# Fitting a minibinder to a Streptomyces recombinase

The surface this binder covers is a patchwork of loops, short stretches of helix and a little strand, where aromatic rings and prolines lie beside arginines and small polar side chains. It belongs to a Streptomyces protein containing a resolvase/invertase-type recombinase catalytic domain.

Target sequence: MTRTSTPAVLYICASRSQDVPGVAHERAVQEGRDFAVKNGLRIVAEIVDRYGEPVPQRRAGWLRVREMAEQGEAEVVITRWPNALSPVSEFRHPELDHLGRHGAQLFFSWAPLSAMAGGGGAR

Starting binder, 92 residues: QTLRYSELYTPEGKKIYAEIRRVSKKVVDGKISAKRLAKKLGVTVDEVSDIAEFFSGDIDSVVEVGKAKNLSDEAMDEAIQQALRIVKAANQ

Predicted starting complex, target first:
């Protein structure tokens, strides 16, 4: 069997200042790319939405992600964590179901918070 | 004040989590300075911002990450303790 990298979309809906390039945006992109490499995923698109709209289907970028899953162009969607899709489970869960019906699944690139203890409390 | 991962959906857990979420949302929205909290806690601004953004969602979002990442209850307990430290620092 020939192994090919699974096609994935990196979806970013980061808080604040989508209009001004910043460290948080660049960090989220790099974390997503690193996650893809570690997991054998091939990023076929990097899609960015402005933070603020909790209903995913009201975001142009997310509508494009939905279309890619519907057309079989992506089998994985990478977000940093669930809140990038929506902080409200009632809006988030139907999107996960939609992806699943089209053979796509959501992965989270965020690493566990233990490193965020500032190093002094690590165990 | 404590909150265990196994307690998130209990009535008391939901109450404590609501406070975590309330403070986290204020940090994400810039109504509480992430820089000030980072200084008080001895951590980076990015670490405060990440924790606040993560805990600005509902309880289901926390559980979804824990399941997706196959995290132990101990790891989730530690993450919740960090969020509580942020809440404490914010309320001072």

All the structures and binding effects described here are computed, not measured.

The binder meets the target mainly through helices 3 and 4 and the loop between them. Helix 3 lies against the target's Arg27, Arg80 and Trp81, the loop meets Pro87 and Ser89, and helix 4 runs past Pro82 toward Phe108 and Trp110. Each design makes one mutation in the baseline, meaning the best binder so far.

## 1. Ala79Leu

Ala79, in the binder's helix 5, rests against target Leu113. Relative to the starting design, Ala79Leu is predicted to strongly favor complex formation, and it becomes the baseline.

The leucine only grazes target Trp110, so direct contacts do little to explain a gain this large. The bigger hydrophobic side chain may improve the binder's own packing near the interface.

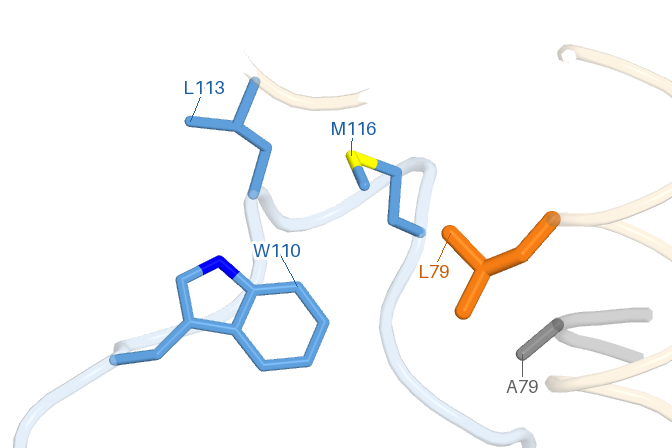
Ala79Leu near target Trp110, Leu113 and Met116, with the old side chain in gray, the new one in orange and target residues in blue. These views use one predicted model apiece and draw its polar contacts as dashes; the discussion ignores those that don't recur across predictions.

## 2. Asp58Tyr

In the binder's loop, Asp58 hydrogen-bonds to target Pro87 and Ser89, touches Val88 and forms a salt bridge with Arg92, close to the like-charged Glu90. Should it become tyrosine, recognition of the target is expected to deteriorate sharply.

No reliable bound arrangement emerges, and Asp58 stays. A bulky, neutral ring probably cannot reproduce the carboxylate's compact polar network.

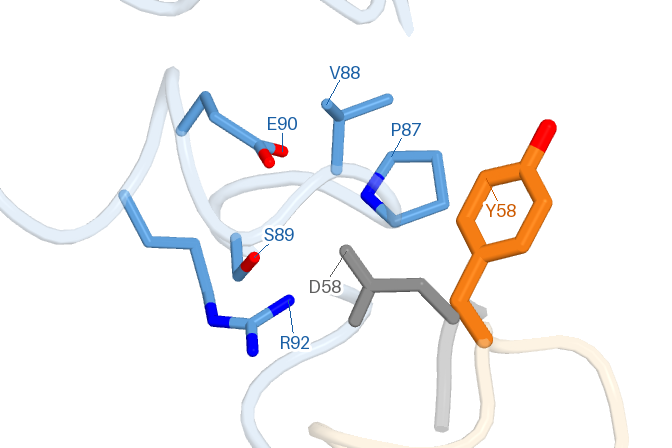
Asp58Tyr beside target Pro87, Val88, Ser89, Glu90 and Arg92.

## 3. Glu64Ile

Glu64, on binder helix 4, forms a salt bridge with target Arg92 and a hydrogen bond with His93. Once Glu64Ile is introduced, predicted binding becomes weaker, so the glutamate is kept.

Isoleucine finds no lasting partner, and the binder shifts. Helix 3 gains contacts with target Trp110, but the losses include the salt bridge from binder Asp58 to target Arg92. Glu64 plausibly helps hold this end of the interface in register.

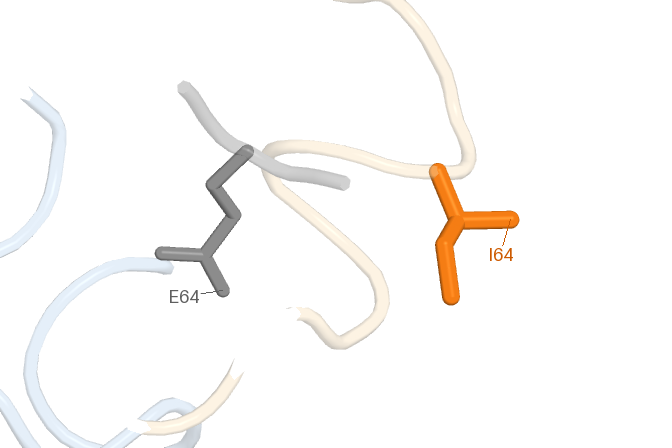
Glu64Ile, with the old binder superimposed on the new pose.

## 4. Ser61Tyr

Ser61, also on helix 4, tucks against target Pro82 and hydrogen-bonds to Asn83. Next to the baseline, the Ser61Tyr variant is predicted to bind far worse.

It cannot be placed on the target with confidence and is dropped. Both side chains carry a hydroxyl, but tyrosine holds it at the end of a large ring, for which there is probably no room.

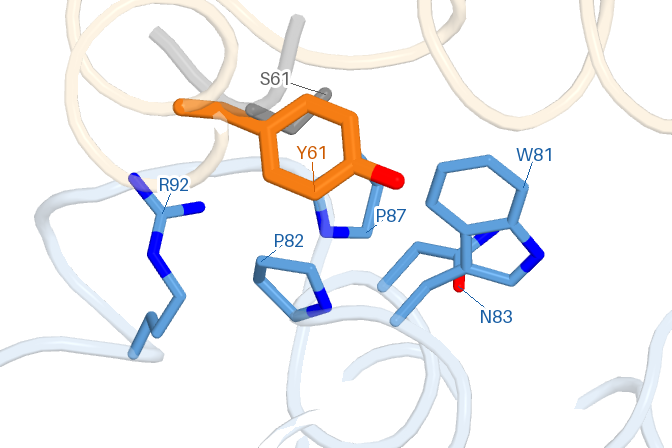
Ser61Tyr with target Trp81, Pro82, Asn83, Pro87 and Arg92.

## 5. Asp58Gly

This mutation removes the binder side chain that engages target Ser89 and Arg92. Its computed effect on binding is strongly unfavorable, and the baseline stands.

Again the bound geometry is uncertain. Since glycine adds no bulk, crowding alone cannot explain both results at this position. The likelier common cause is loss of the aspartate's polar interactions, and glycine may also loosen the loop.

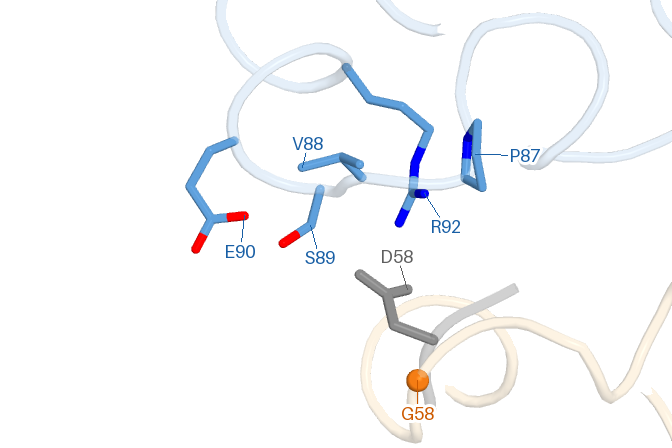
Asp58Gly alongside target Pro87 through Glu90, and Arg92.

## 6. Asp50Leu

Asp50, on binder helix 3, forms salt bridges with target Arg27 and Arg80 and leans on Trp81. In the prediction, Asp50Leu seems to leave complex formation about where it was, so it is not carried forward.

Leucine keeps the Trp81 contact and gives up both salt bridges. Meanwhile, binder Glu53 pairs with target Arg80 and binder Val45 reaches target Val20, which may offset the loss.

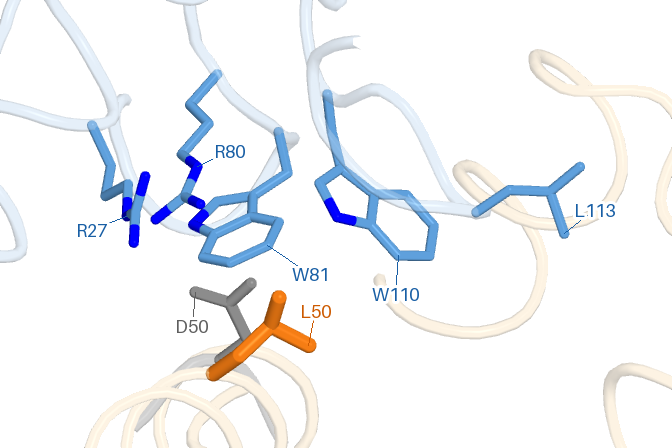
Asp50Leu among target Arg27, Arg80, Trp81, Trp110 and Leu113.

## 7. Val65Tyr

Val65, on binder helix 4, touches target Pro82 and Trp110. With tyrosine in its place, recognition is expected to improve greatly. Val65Tyr joins Ala79Leu in the baseline.

The ring keeps both contacts and reaches Phe108, and the tyrosine hydrogen-bonds to the backbone of Trp110. Binder Asp50 and Ile51 now engage Trp110 too, although binder Lys69 loses its bond to that residue and its packing against Phe108. Tyrosine likely suits this site because it can cover a hydrophobic patch while satisfying a polar backbone group.

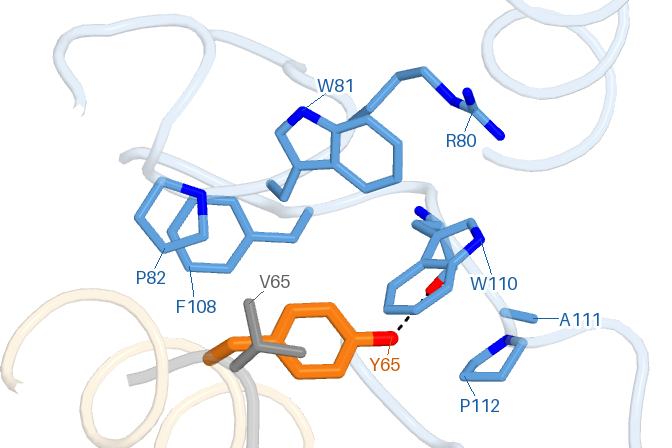
Val65Tyr with target residues including Pro82, Phe108 and Trp110.

## 8. Ser49Ala

Ser49, on binder helix 3, just brushes target Ser17. Once it becomes alanine, modelled binding is neither tighter nor weaker, and the baseline is unchanged.

Alanine makes no persistent contact with the target, which suggests that the serine hydroxyl contributes little.

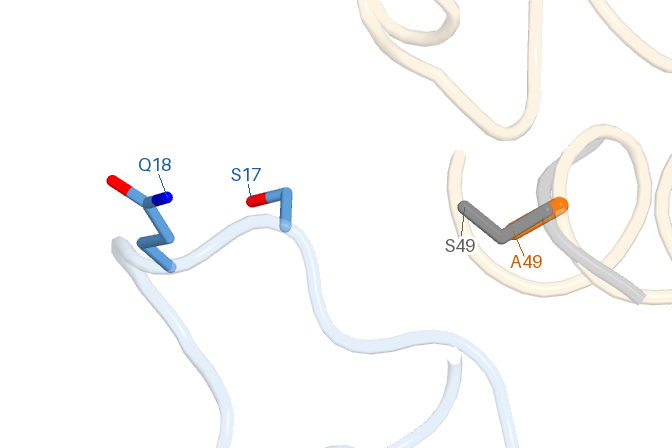
Ser49Ala near target Ser17 and Gln18.

## 9. Ser72Ile

Ser72 sits in a binder loop without a regular partner on the target. Compared with the baseline, the Ser72Ile variant is predicted to bind about equally well, and it is set aside.

Isoleucine finds no partner either. Binder Glu47 and Leu79 lose contact with target Leu113 and Trp110, respectively, at no apparent cost.

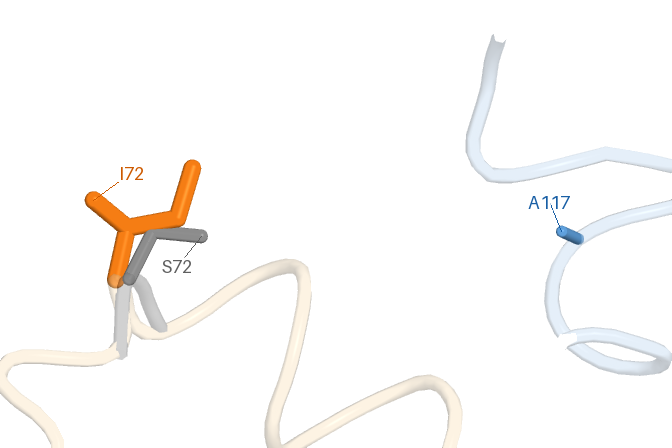
Ser72Ile, shown with target Ala117.

## 10. Arg21Val

Arg21 reaches from binder helix 1 to hydrogen-bond with the backbone of target Pro87. The computed effect of Arg21Val on binding is essentially null, so arginine remains.

Valine loses the bond and makes no stable contact in its place. A hydrogen bond from a long, flexible side chain may be worth little when water can substitute for it.

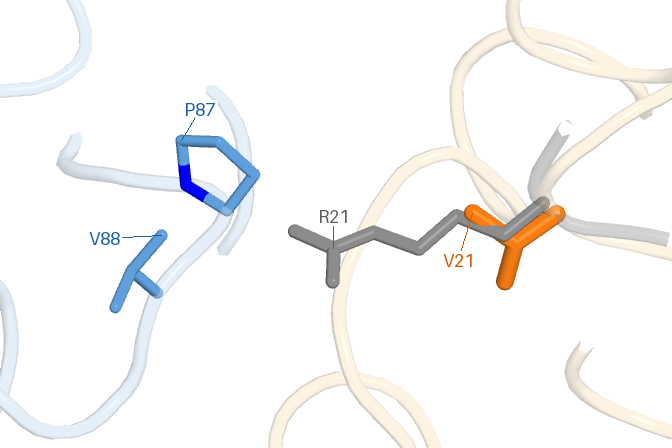
Arg21Val next to target Pro87 and Val88.

## 11. Val28Gln

Val28, also on helix 1, lies against target Tyr51. Relative to the baseline, Val28Gln appears to leave modelled complex formation unaffected and is not adopted.

Glutamine touches and hydrogen-bonds to both Tyr51 and Ser15 of the target. The new bonds may only repay the cost of stripping water from the amide and holding it still.

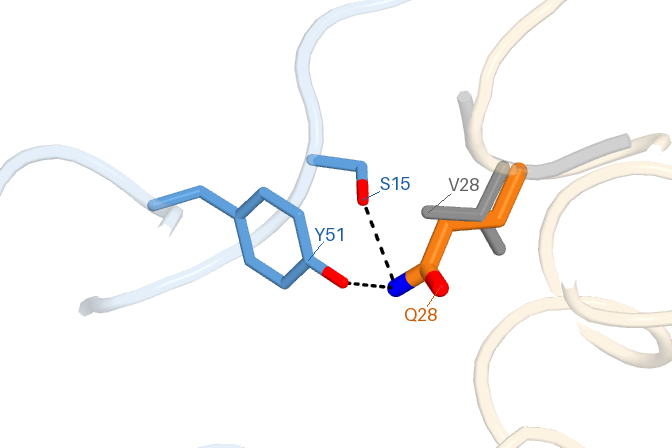
Val28Gln with target Ser15 and Tyr51.

## 12. Ser49Leu

Here leucine replaces binder Ser49, which lightly touches target Ser17. Should this mutation be made, recognition is predicted to continue much as before. The baseline keeps its serine.

Leucine does settle against Ser17, but a small polar residue offers little hydrophobic surface to bury. Together with the alanine result, this points to a tolerant position.

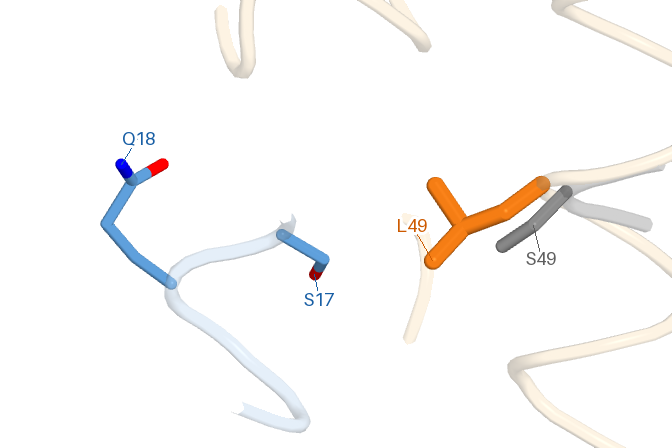
Ser49Leu beside target Ser17 and Gln18.

## 13. Tyr65Met

Binder Tyr65 covers target Pro82, Phe108 and Trp110 and bonds to the Trp110 backbone. Once methionine replaces it, the design is predicted to be a much weaker binder, so tyrosine stays.

Methionine touches the same residues and Trp81 as well, but lacks the hydrogen bond. Binder Lys69 regains its bond to target Trp110, while binder Asp50 loses its own and Ile51 no longer touches that residue. As both valine and methionine fall well short, tyrosine's rigid ring and hydroxyl probably matter, though these designs do not separate the two.

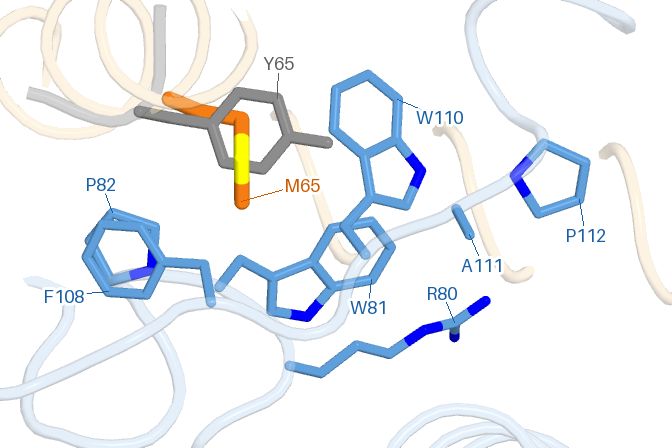
Tyr65Met amid target residues including Trp81, Pro82, Phe108 and Trp110.

## 14. Ser72Trp

Tryptophan now replaces the binder's loop residue Ser72, which has no consistent target contact. Next to the baseline, this variant is expected to bind about as well, and it is not retained.

Even this large ring stays unengaged, suggesting that the position lies outside the working interface. A hydrogen bond from binder Gln82 to target Ser114 disappears without evident penalty.

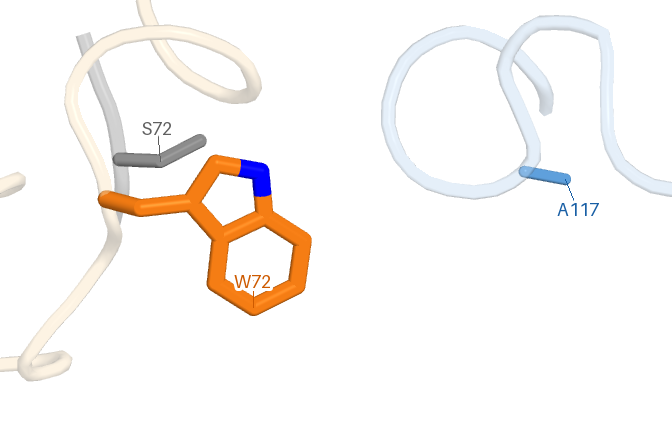
Ser72Trp, shown with target Ala117.

## 15. Asp50Trp

In the current baseline, binder Asp50 pairs with target Arg27 and Arg80, touches Trp81 and Trp110, and hydrogen-bonds to the latter. The predicted effect of Asp50Trp on binding is unfavorable, and aspartate is kept.

The new ring lies against target Trp110, Pro112, Leu113 and Met116 and bonds to the Ala111 backbone. However, the binder shifts, and helix 1 loses contacts with target Pro87 and Tyr51. Leucine's neutral result, albeit in an earlier baseline, suggests that bulk is more to blame than lost charge.

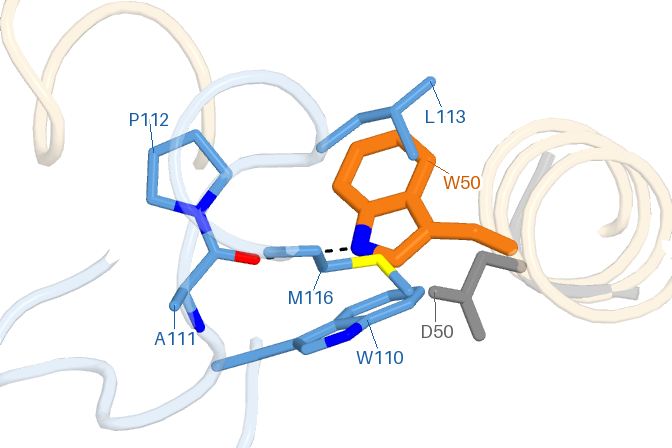
Asp50Trp near target Trp110, Ala111, Pro112, Leu113 and Met116, with the old binder superimposed on the new pose.

## 16. Asp50Glu

This mutation lengthens the binder's acidic side chain facing target Arg27, Arg80, Trp81 and Trp110. Relative to the baseline, Asp50Glu is predicted to leave complex formation essentially unaffected, and it is not taken up.

Glutamate preserves the salt bridges and the hydrogen bond and adds packing against target Arg80 and Leu113. It also approaches target Glu31, whose like charge may cancel any benefit.

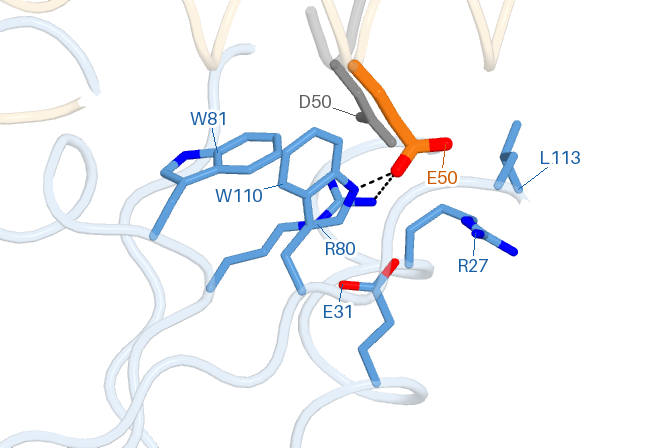
Asp50Glu among target Arg27, Glu31, Arg80, Trp81, Trp110 and Leu113.

## What this target wants from a binder

The best design carries Ala79Leu and Val65Tyr and is predicted to bind far better than the start, with a confidently modelled interface.

Final sequence: QTLRYSELYTPEGKKIYAEIRRVSKKVVDGKISAKRLAKKLGVTVDEVSDIAEFFSGDIDSVVEYGKAKNLSDEAMDELIQQALRIVKAANQ

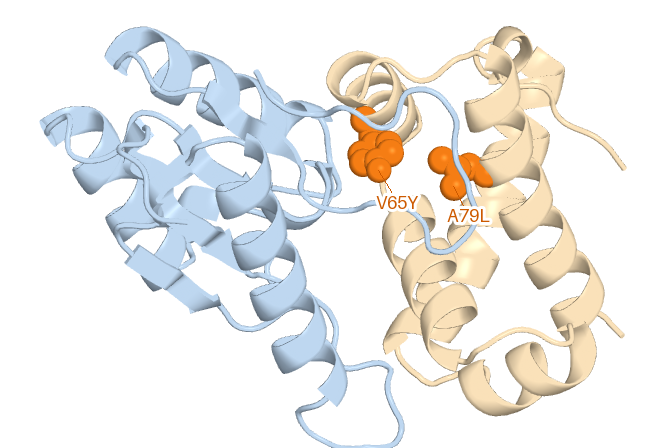
The final complex, with the target in pale blue, the binder in pale orange and the side chains of Leu79 and Tyr65 as orange spheres.

The predictions favor tyrosine at binder position 65, where it covers the target's Pro82, Phe108 and Trp110 and bonds to the backbone. They also prefer leucine to alanine at position 79, which in the final complex rests on target Trp110 and Pro112.

Beside this hydrophobic patch, they favor a precise set of polar binder residues: Asp58 for target Ser89 and Arg92, a small Ser61 for target Pro82 and Asn83, and Glu64 for target Arg92 and His93. Binder position 50 is more forgiving, accepting aspartate, glutamate or, in the baseline where it is tested, leucine.

The changes to avoid, by these predictions, are removing the acids at 58 and 64 and placing large rings at 50 or 61. The substitutions tried at 21, 28, 49 and 72 make little difference even when they add contacts, so an extra contact alone is no reason to expect tighter binding.